The target is the HTH-type transcriptional repressor CsiR from Micromonospora.

Target sequence: MATTRRSTVLSDASDDGRVGAGGADGQHRTLADSATAILHEAILTGRLPAGTPLRLNEMADLLGMSMSPVRESIRRLAAIGLVEVVQHKGAWVMPLTVEDAVDTHEARIAMETALVERAATRFTAEDARRAEAALDEHIAASARGDATAARRAHTDFHFTIYRSAGSRWLLRGLEPVWENSERYRFATVTPTGQNEERVREHRAILDACVAGDVAAAVAAVQVHIQHAADRVIGKMNTDAAAVPTAREPGHPSTGR

Starting minibinder: MTIEEAEKLADEMEEEYKKRVDYSDPKDRHDFYSFRELILAGVEFNPDRTKEEVEELFKKYLL

Predicted starting complex, target first:
């Protein structure tokens, strides 16, 4: 869409990381599928910021849909933790808090170190080639400011490595945690100026996997995620100190 | 209207929005871009929307 323009071009062209054109195996996309895809990408990339109210009549009016598919999309997004529905009050893009950022990155460390530990013993030349291509695209998309392409390439890099572990349940369990960490990253840390330390961290993970060096791979992943957490939390603390902002009405947060 | 026409209209509406809010405030910029995102998505789903209809959406929710 405008995002949509980007989403339509990018989302409709691939089954694996994009909203599929006509769906896999010729299934037609419903309006609820389309609304979900639009809102999902907008939330992850920060175009719909944390705490944004999602009023059903406004969303239906703005998207040019009836309320039914929009209500269904909000329900799906709430089920995966990106939207909060408060009975009798409304729905919002899930808020961001330091406590949740810490919890998210701790969960990432636990799951991703377990995944990379297994992946490093199984990592093939084909895995390496795919991971290298994803890393190159992540760098290029970040440099041109294409947030959607950068997000997808970043996800592709890590999950190409993690798929080598052969753990369907760790991958499935990681996905919502991963998406929440990306939400924090896009909301708090700008990718402009090419973060050279982050690029070196990604390279170190890939090199350790290519070498089959399990201890180095685990250590590189742990360091990488800890540095990501430090950047996100540091920025959140700096923003809170610099400019007090009125809280969005309608959802009591813990205030922590 | 086409998506390109809607984008141009959205740029014009941004200039009007800037006159009415403190655009140096990140919240006001985020509010504009949140509604812009959804309005343009709506034009893509409903290309029969007229320029006037899209203008009214901006006015209704932002102005």
């Amino acid at each position: 869409m405008a995002t949509t323009r980007r989403s339509t071009v990018l989302s409709d062209a691939s089954d694996d990381g994009r909203v599929g054109a006509g769906g896999a195996d010729g299934q037609h996309r419903t309006l609820a599928d389309s609304a979900t895809a639009i809102l999902h990408e907008a939330i992850l990339t920060g175009r719909l910021p944390a705490g944004t109210p999602l009023r059903l009549n406004e969303m239906a009016d703005l998207l040019g849909m009836s309320m039914s598919p929009v209500r269904e999309s909000i329900r799906r997004l709430a089920a995966i933790g990106l939207v909060e529905v408060v009975q009798h009050k409304g729905a919002w893009v899930m808020p961001l808090t330091v406590e949740d950022a810490v919890d998210t990155h701790e969960a990432r460390i636990a799951m991703e170190t377990a995944l990379v530990e297994r992946a490093a013993t199984r990592f093939t030349a084909e895995d390496a080639r795919r991971a290298e291509a994803a890393l190159d695209e992540h760098i290029a998309a970040s440099a041109r400011g294409d947030a959607t392409a950068a997000r997808r390439a970043h996800t592709d890099f890590h999950f190409t490595i993690y798929r080598s572990a052969g753990s369907r349940w760790l991958l499935r369990g990681l996905e919502p945690v991963w998406e929440n960490s990306e939400r924090y990253r896009f909301a708090t840390v700008t990718p402009t100026g090419q973060n050279e330390e982050r690029v070196r961290e990604h390279r170190a993970i890939l090199d350790a996997c290519v070498a089959g060096d399990v201890a180095a791979a685990v250590a590189a992943v742990q360091v990488h995620i800890q540095h990501a957490a430090d950047r996100v939390i540091g920025k959140m603390n700096t923003d809170a100190a610099a400019v007090p902002t009125a809280r969005e009405p309608g959802h009591p947060s813990t205030g922590r | 209207m086409t998506i390109e026409e809607a984008e141009k209209l959205a740029d014009e509406m941004e200039e009007e929005y800037k006159k009415r809010v403190d655009y140096s405030d990140p919240k006001d910029r985020h509010d504009f871009y949140s509604f812009r995102e959804l309005i343009l998505a709506g034009v893509e789903f409903n290309p029969d929307r007229t320029k006037e209809e899209v203008e009214e959406l901006f006015k209704k929710y932002l102005l």

All structures and effects on binding are a prediction model's presumably reasonable estimates, and none has been measured.

Trial 1 makes the edits E37D/R49K/Y61T. In the starting binder, E37 on helix 2 forms a salt bridge with target R47, and loop residue R49 hydrogen-bonds to the backbone of target D61 and L62. Y61 on helix 3 lies against target E58, D61 and L62 and hydrogen-bonds to D61. Predicted affinity falls sharply, and the start remains the running best. The variant has no reliable placement on the target. All three side chains get shorter and may fall short of their partners, but their effects cannot be separated.

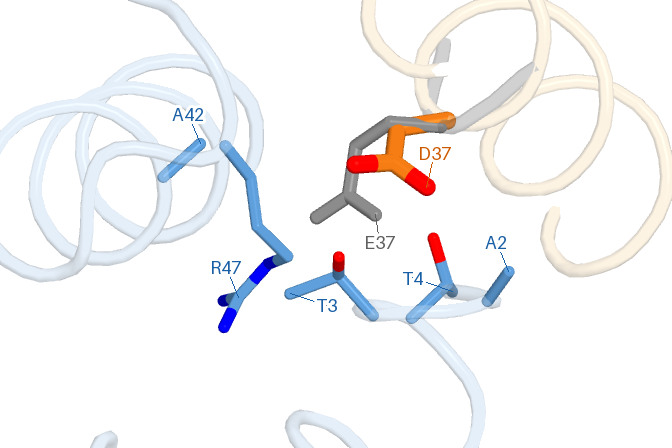
E37D overlaid on the earlier pose near target A42 and R47, with the old side chain gray, the new one orange and target residues blue. Here and below, any dashes link polar atoms that lie close in one sampled model; the text follows the consensus of the predictions, so the two can differ.

Trial 2 tests N46L/L57R. Binder N46, in the loop after helix 2, hydrogen-bonds to the backbone of target L63 and G64, while L57 on helix 3 only grazes target D61. Computed binding goes far down, and the bound position becomes uncertain. A leucine side chain cannot form those hydrogen bonds, which may contribute, as may the new charge at position 57.

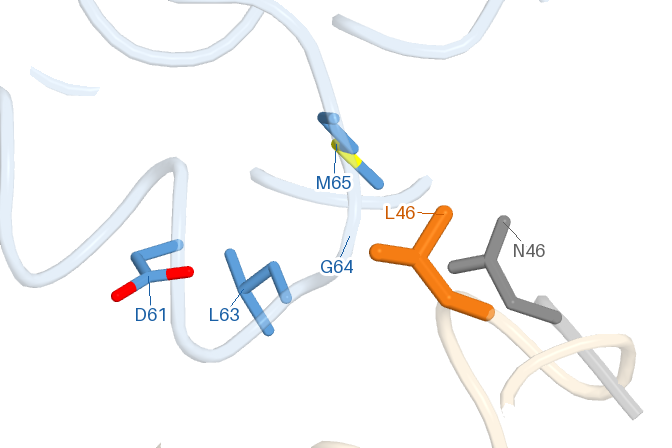
N46L overlaid on the earlier pose, beside target D61, L63, G64 and M65.

Trial 3 makes R49M alone, replacing the binder arginine that bonds to the backbone of target D61 and L62. The predicted effect is strongly negative, with no well-defined complex. Methionine is long and flexible but has no side-chain donor for backbone carbonyls, so the arginine's hydrogen bonds probably anchor this loop.

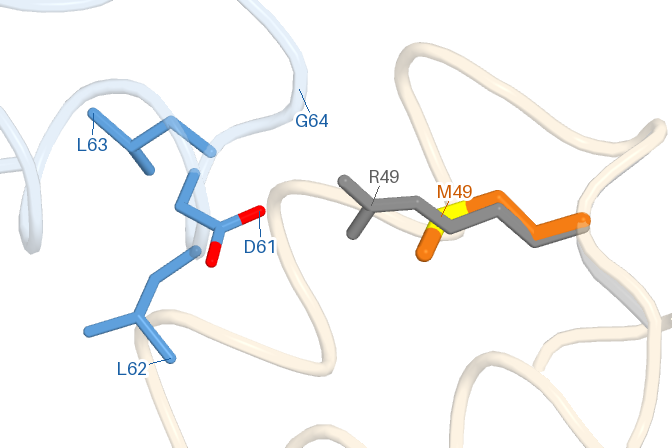
R49M overlaid on the earlier pose, with target D61 through G64.

Trial 4, L40V/R49S, changes the same arginine along with a helix 2 leucine that has no consistent target contact. By the model, the variant is less likely to bind, and its placement is unreliable. Serine is presumably too short to reach the target backbone. The contacts do not explain why the loss is milder than with methionine.

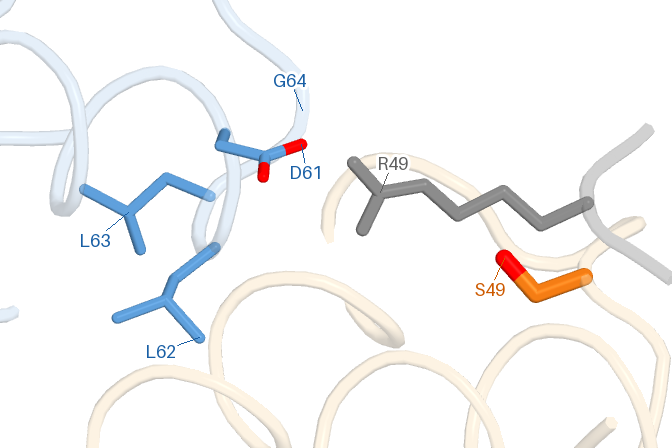
R49S beside target D61, L62, L63 and G64.

Trial 5 introduces N46R, where the binder's asparagine bonds to the backbone of target L63 and G64 and rests against G64. Predicted affinity is about unchanged, and the edit is not kept. In a shifted pose, arginine retains the bond to G64, and binder L57 settles against target D61. The position seems to accept another hydrogen-bond donor, even a much longer one.

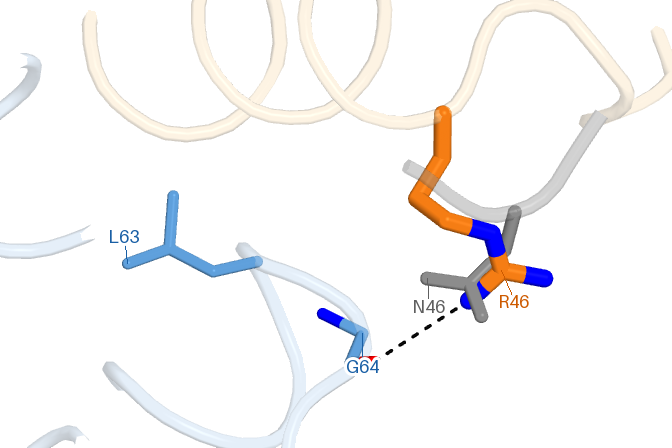
N46R next to target L63 and G64.

Trial 6 combines E37Y/F45A/R49F. Binder E37 pairs with target R47, F45 at the end of helix 2 sits against target S34, I38 and M65, and R49 holds the target backbone. Computed binding goes down steeply, and no dependable pose emerges. Losing the arginine could suffice, given trial 3, though the lost salt bridge and smaller side chain at 45 may add to the cost.

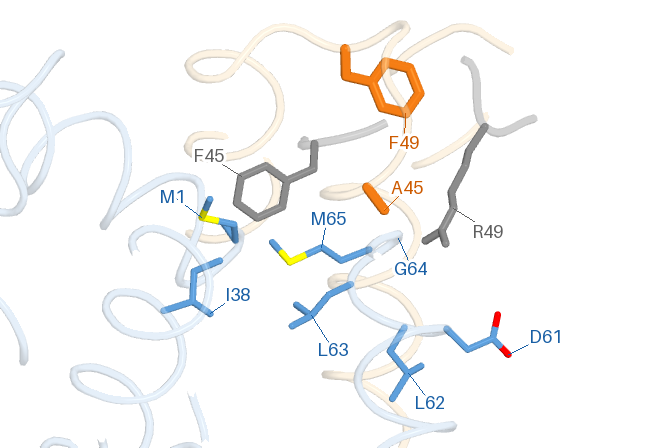
F45A/R49F overlaid on the earlier pose, near target I38 and D61 through M65.

Trial 7 makes E44W, at a helix 2 glutamate with no persistent contact to the target. Predicted affinity rises greatly, and this variant becomes the running best. The tryptophan lies against target I38, and the binder shifts its pose. Covering that hydrophobic side chain is a plausible benefit, although some of the gain may come from the repositioning.

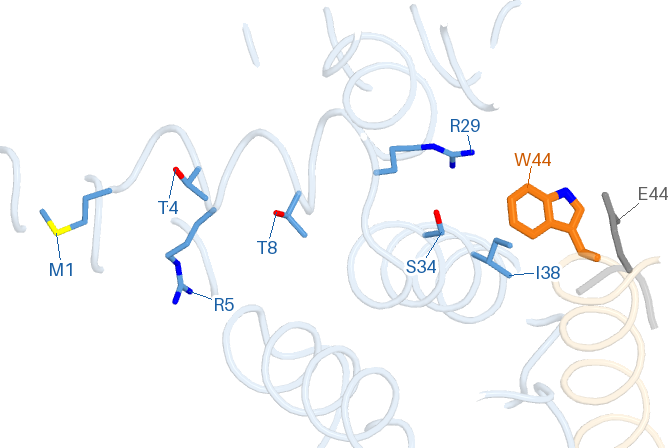
E44W with target residues including R29, S34 and I38.

Trial 8 tests P26A, early in binder helix 2, where the proline makes no lasting target contact. The predicted effect is negative, so proline stays. Alanine makes no such contact either, and the interface offers no explanation. Proline often suits the first turn of a helix and may help shape the binder here.

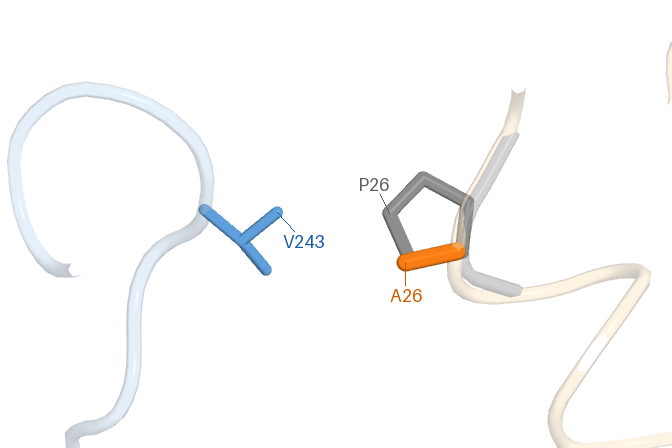
P26A near target V243, with the earlier binder overlaid on the new pose.

Trial 9 applies K27A/G42S/F45A to helix 2. Binder K27 has no regular partner, G42 brushes target L62 and L63, and F45 now touches target L31, S34, A35, I38, L63 and M65. The model finds this variant far less likely to bind and cannot place it reliably. Alanine probably leaves the largely hydrophobic patch unfilled, and serine may crowd the target's leucines, but neither edit is isolated.

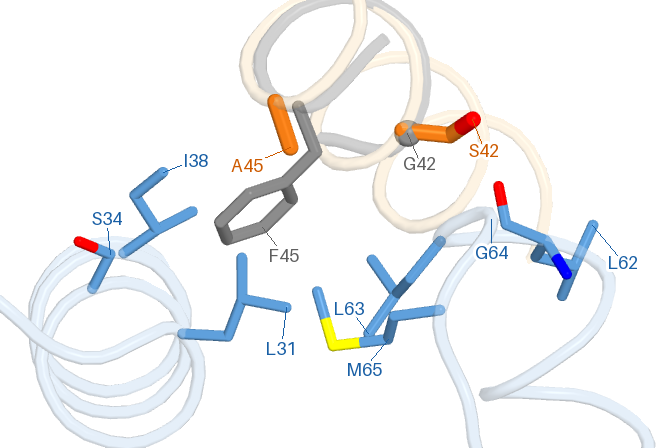
G42S/F45A overlaid on the earlier pose, among target L31, S34, I38 and L62 through M65.

Trial 10 makes K27F/H30Y. Binder K27 does not steadily engage the target, whereas H30, a turn further along, touches target P49 and T52 and hydrogen-bonds to the backbone of A50. Predicted affinity falls a long way. F27 finds no stable partner, and Y30 keeps only the contact with P49. The larger tyrosine may be unable to put its donor where histidine does, though a cost from K27F cannot be excluded.

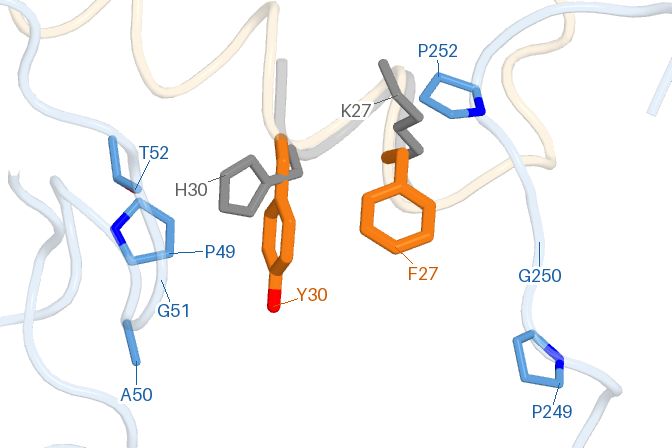
K27F/H30Y with target residues including P49, A50, G51 and T52.

Trial 11 tries P26E/H30K/S34I. Binder P26 has no steady partner, H30 meets the target loop around A50, and binder S34 hydrogen-bonds to target T52. The predicted effect is again strongly negative, and the pose is uncertain. Isoleucine lacks serine's hydroxyl and lysine lacks histidine's ring, so both attachments to this loop may be disturbed. Losing the proline may also matter, as in trial 8.

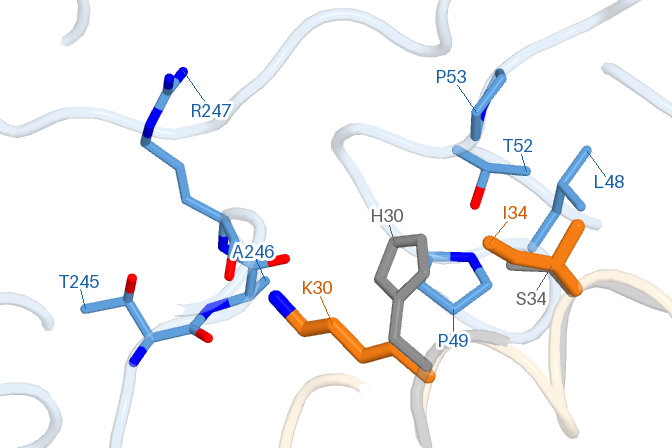
H30K/S34I overlaid on the earlier pose, near target L48, P49, T52 and P53.

Trial 12 introduces E37P/I39K in the middle of helix 2. Binder E37 lies against target A42, R47 and L48 and forms its salt bridge with R47, while binder I39 touches target L62. Computed binding goes down heavily, leaving no trustworthy pose. Proline can distort a helix, and lysine would put a charge against a hydrophobic side chain, so either could be responsible.

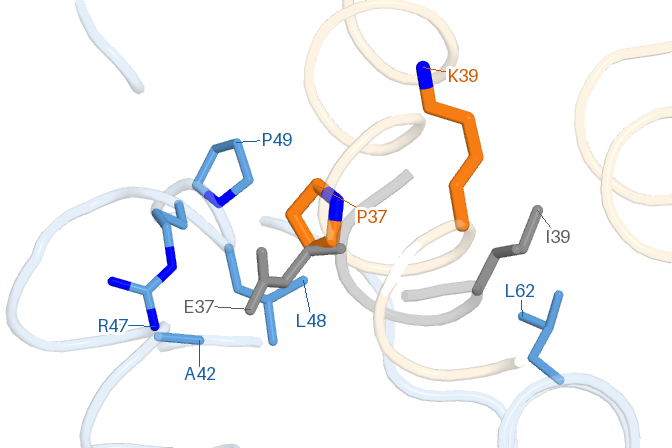
E37P/I39K overlaid on the earlier pose, with target A42, R47, L48, P49 and L62.

Trial 13, F35I/E37G, replaces that same glutamate and the helix 2 phenylalanine that rests on target L62. Predicted affinity rises, and both edits join E44W in the running best. I35 only skims target E58 and L62, as G37 does target R47 and L48. The pose shifts, and binder H30 trades its contact with target P49 for one with G51. The smaller side chains may let the helix settle more favorably. Neither edit can be credited alone, but the salt bridge to R47 appears dispensable.

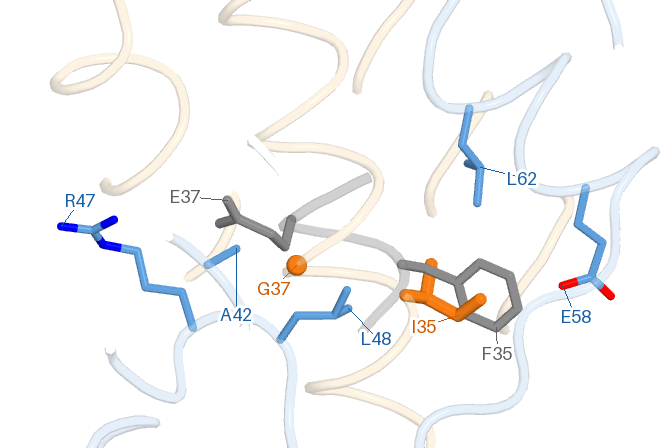
F35I/E37G beside target A42, R47, L48, E58 and L62.

Trial 14 makes Y33Q/W44E/F45L on helix 2. Binder Y33 touches target P249, W44 covers target I38, and F45 contacts target S34, A35, I38, L63 and M65. Computed binding goes up, and all three edits are carried forward. With another shift in pose, Q33 lightly touches target R47 and P49, the restored E44 lies against target I38, and L45 keeps the phenylalanine's partners. Leucine may fit this patch more easily, although its effect is not isolated. Tryptophan seems unnecessary in this setting, perhaps because glutamate now reaches I38 too.

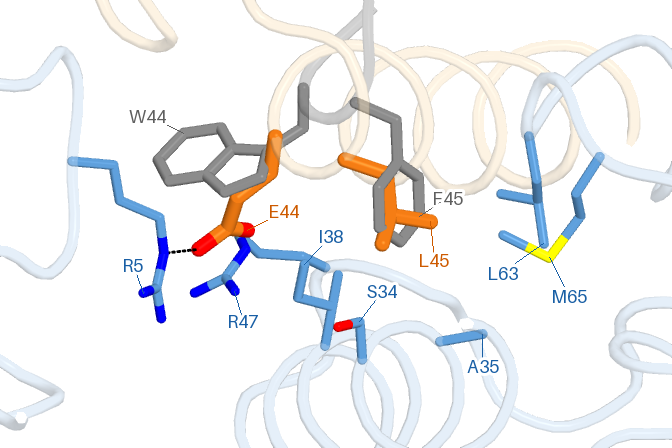
W44E/F45L among target S34, A35, I38, L63 and M65.

Trial 15 tests K27W/G42I. Binder K27 still lacks a consistent contact, and G42 just reaches target L62 and L63. The variant is much less likely to bind, by the model, and has no settled position. A branched side chain at 42 probably obstructs the close approach that glycine allows, though the tryptophan's share is unknown.

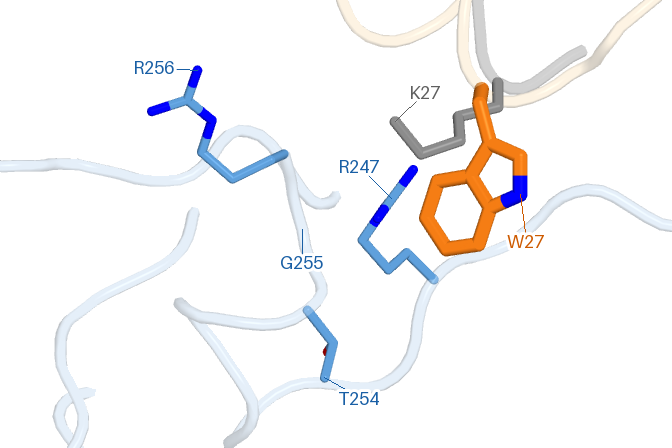
K27W overlaid on the earlier pose, near target R247, T254, G255 and R256.

Trial 16 makes K27M/G37P, replacing the same lysine and the binder glycine that grazes target R47 and L48. Predicted affinity falls sharply, and the running best stands. M27 has no steady contact, and P37 presses against R47 and L48. Meanwhile binder H30 loses its bond to target A50 and its contact with G51, and binder S34 no longer packs against target T52. Proline plausibly distorts the helix and draws its earlier turns away from the target loop.

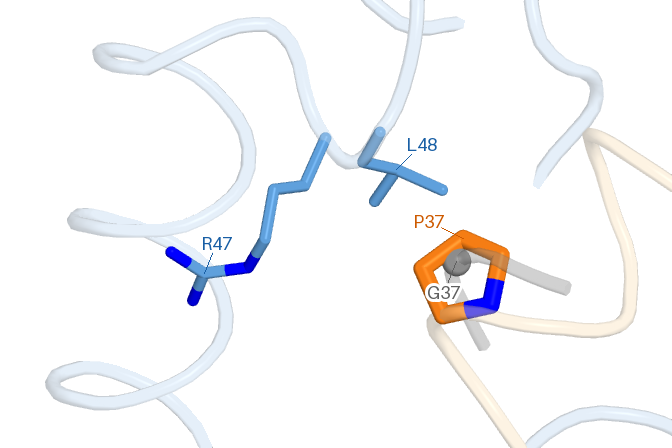
G37P next to target R47 and L48.

The best design overall comes from trial 14, with predicted affinity far above that of the start and a confidently modelled interface. It carries Y33Q/F35I/E37G/F45L, position 44 having returned to glutamate.

Final minibinder: MTIEEAEKLADEMEEEYKKRVDYSDPKDRHDFQSIRGLILAGVELNPDRTKEEVEELFKKYLL

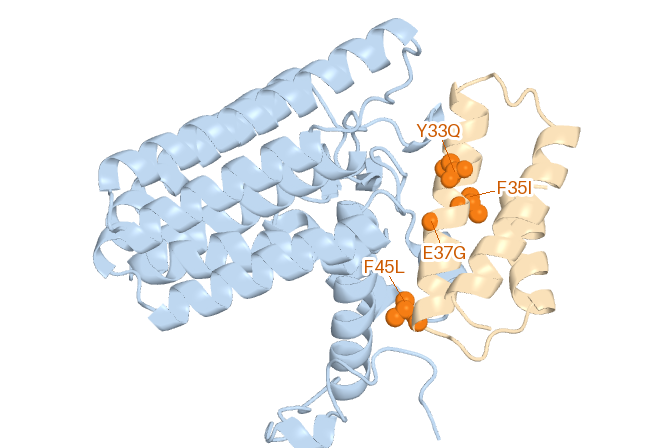
The whole final complex, with the target pale blue, the binder pale orange and the side chains at Y33Q/F35I/E37G/F45L as orange spheres.

The predictions favor a binder that lays hydrophobic side chains across the target's nonpolar surface. Binder L38 meets target L48, M59 and L62, binder I39 and L57 also cover L62, and binder L45 fills the patch around target I38, L63 and M65, with E44 alongside. Position 45 accepts leucine or phenylalanine, whereas both variants containing alanine there fare poorly.

Polar anchors surround this core. In the binder's loop, the model favors arginine at 49 and a donor such as asparagine or arginine at 46, both bonding to the target backbone between D61 and G64. Binder K60 forms a salt bridge with target D61, and binder Y61 adds a hydrogen bond and aromatic packing there. At the other end, binder H30 and S34 bond to target A50 and T52, respectively.

The predictions also favor keeping binder P26 and G42, and pairing isoleucine at 35 with glycine at 37. They argue most directly against replacing R49. On the less certain evidence of combined edits, they also disfavor proline at 37, a charge at 39, added bulk at 42, and side chains that give up the hydrogen bonds at 30, 34 or 46.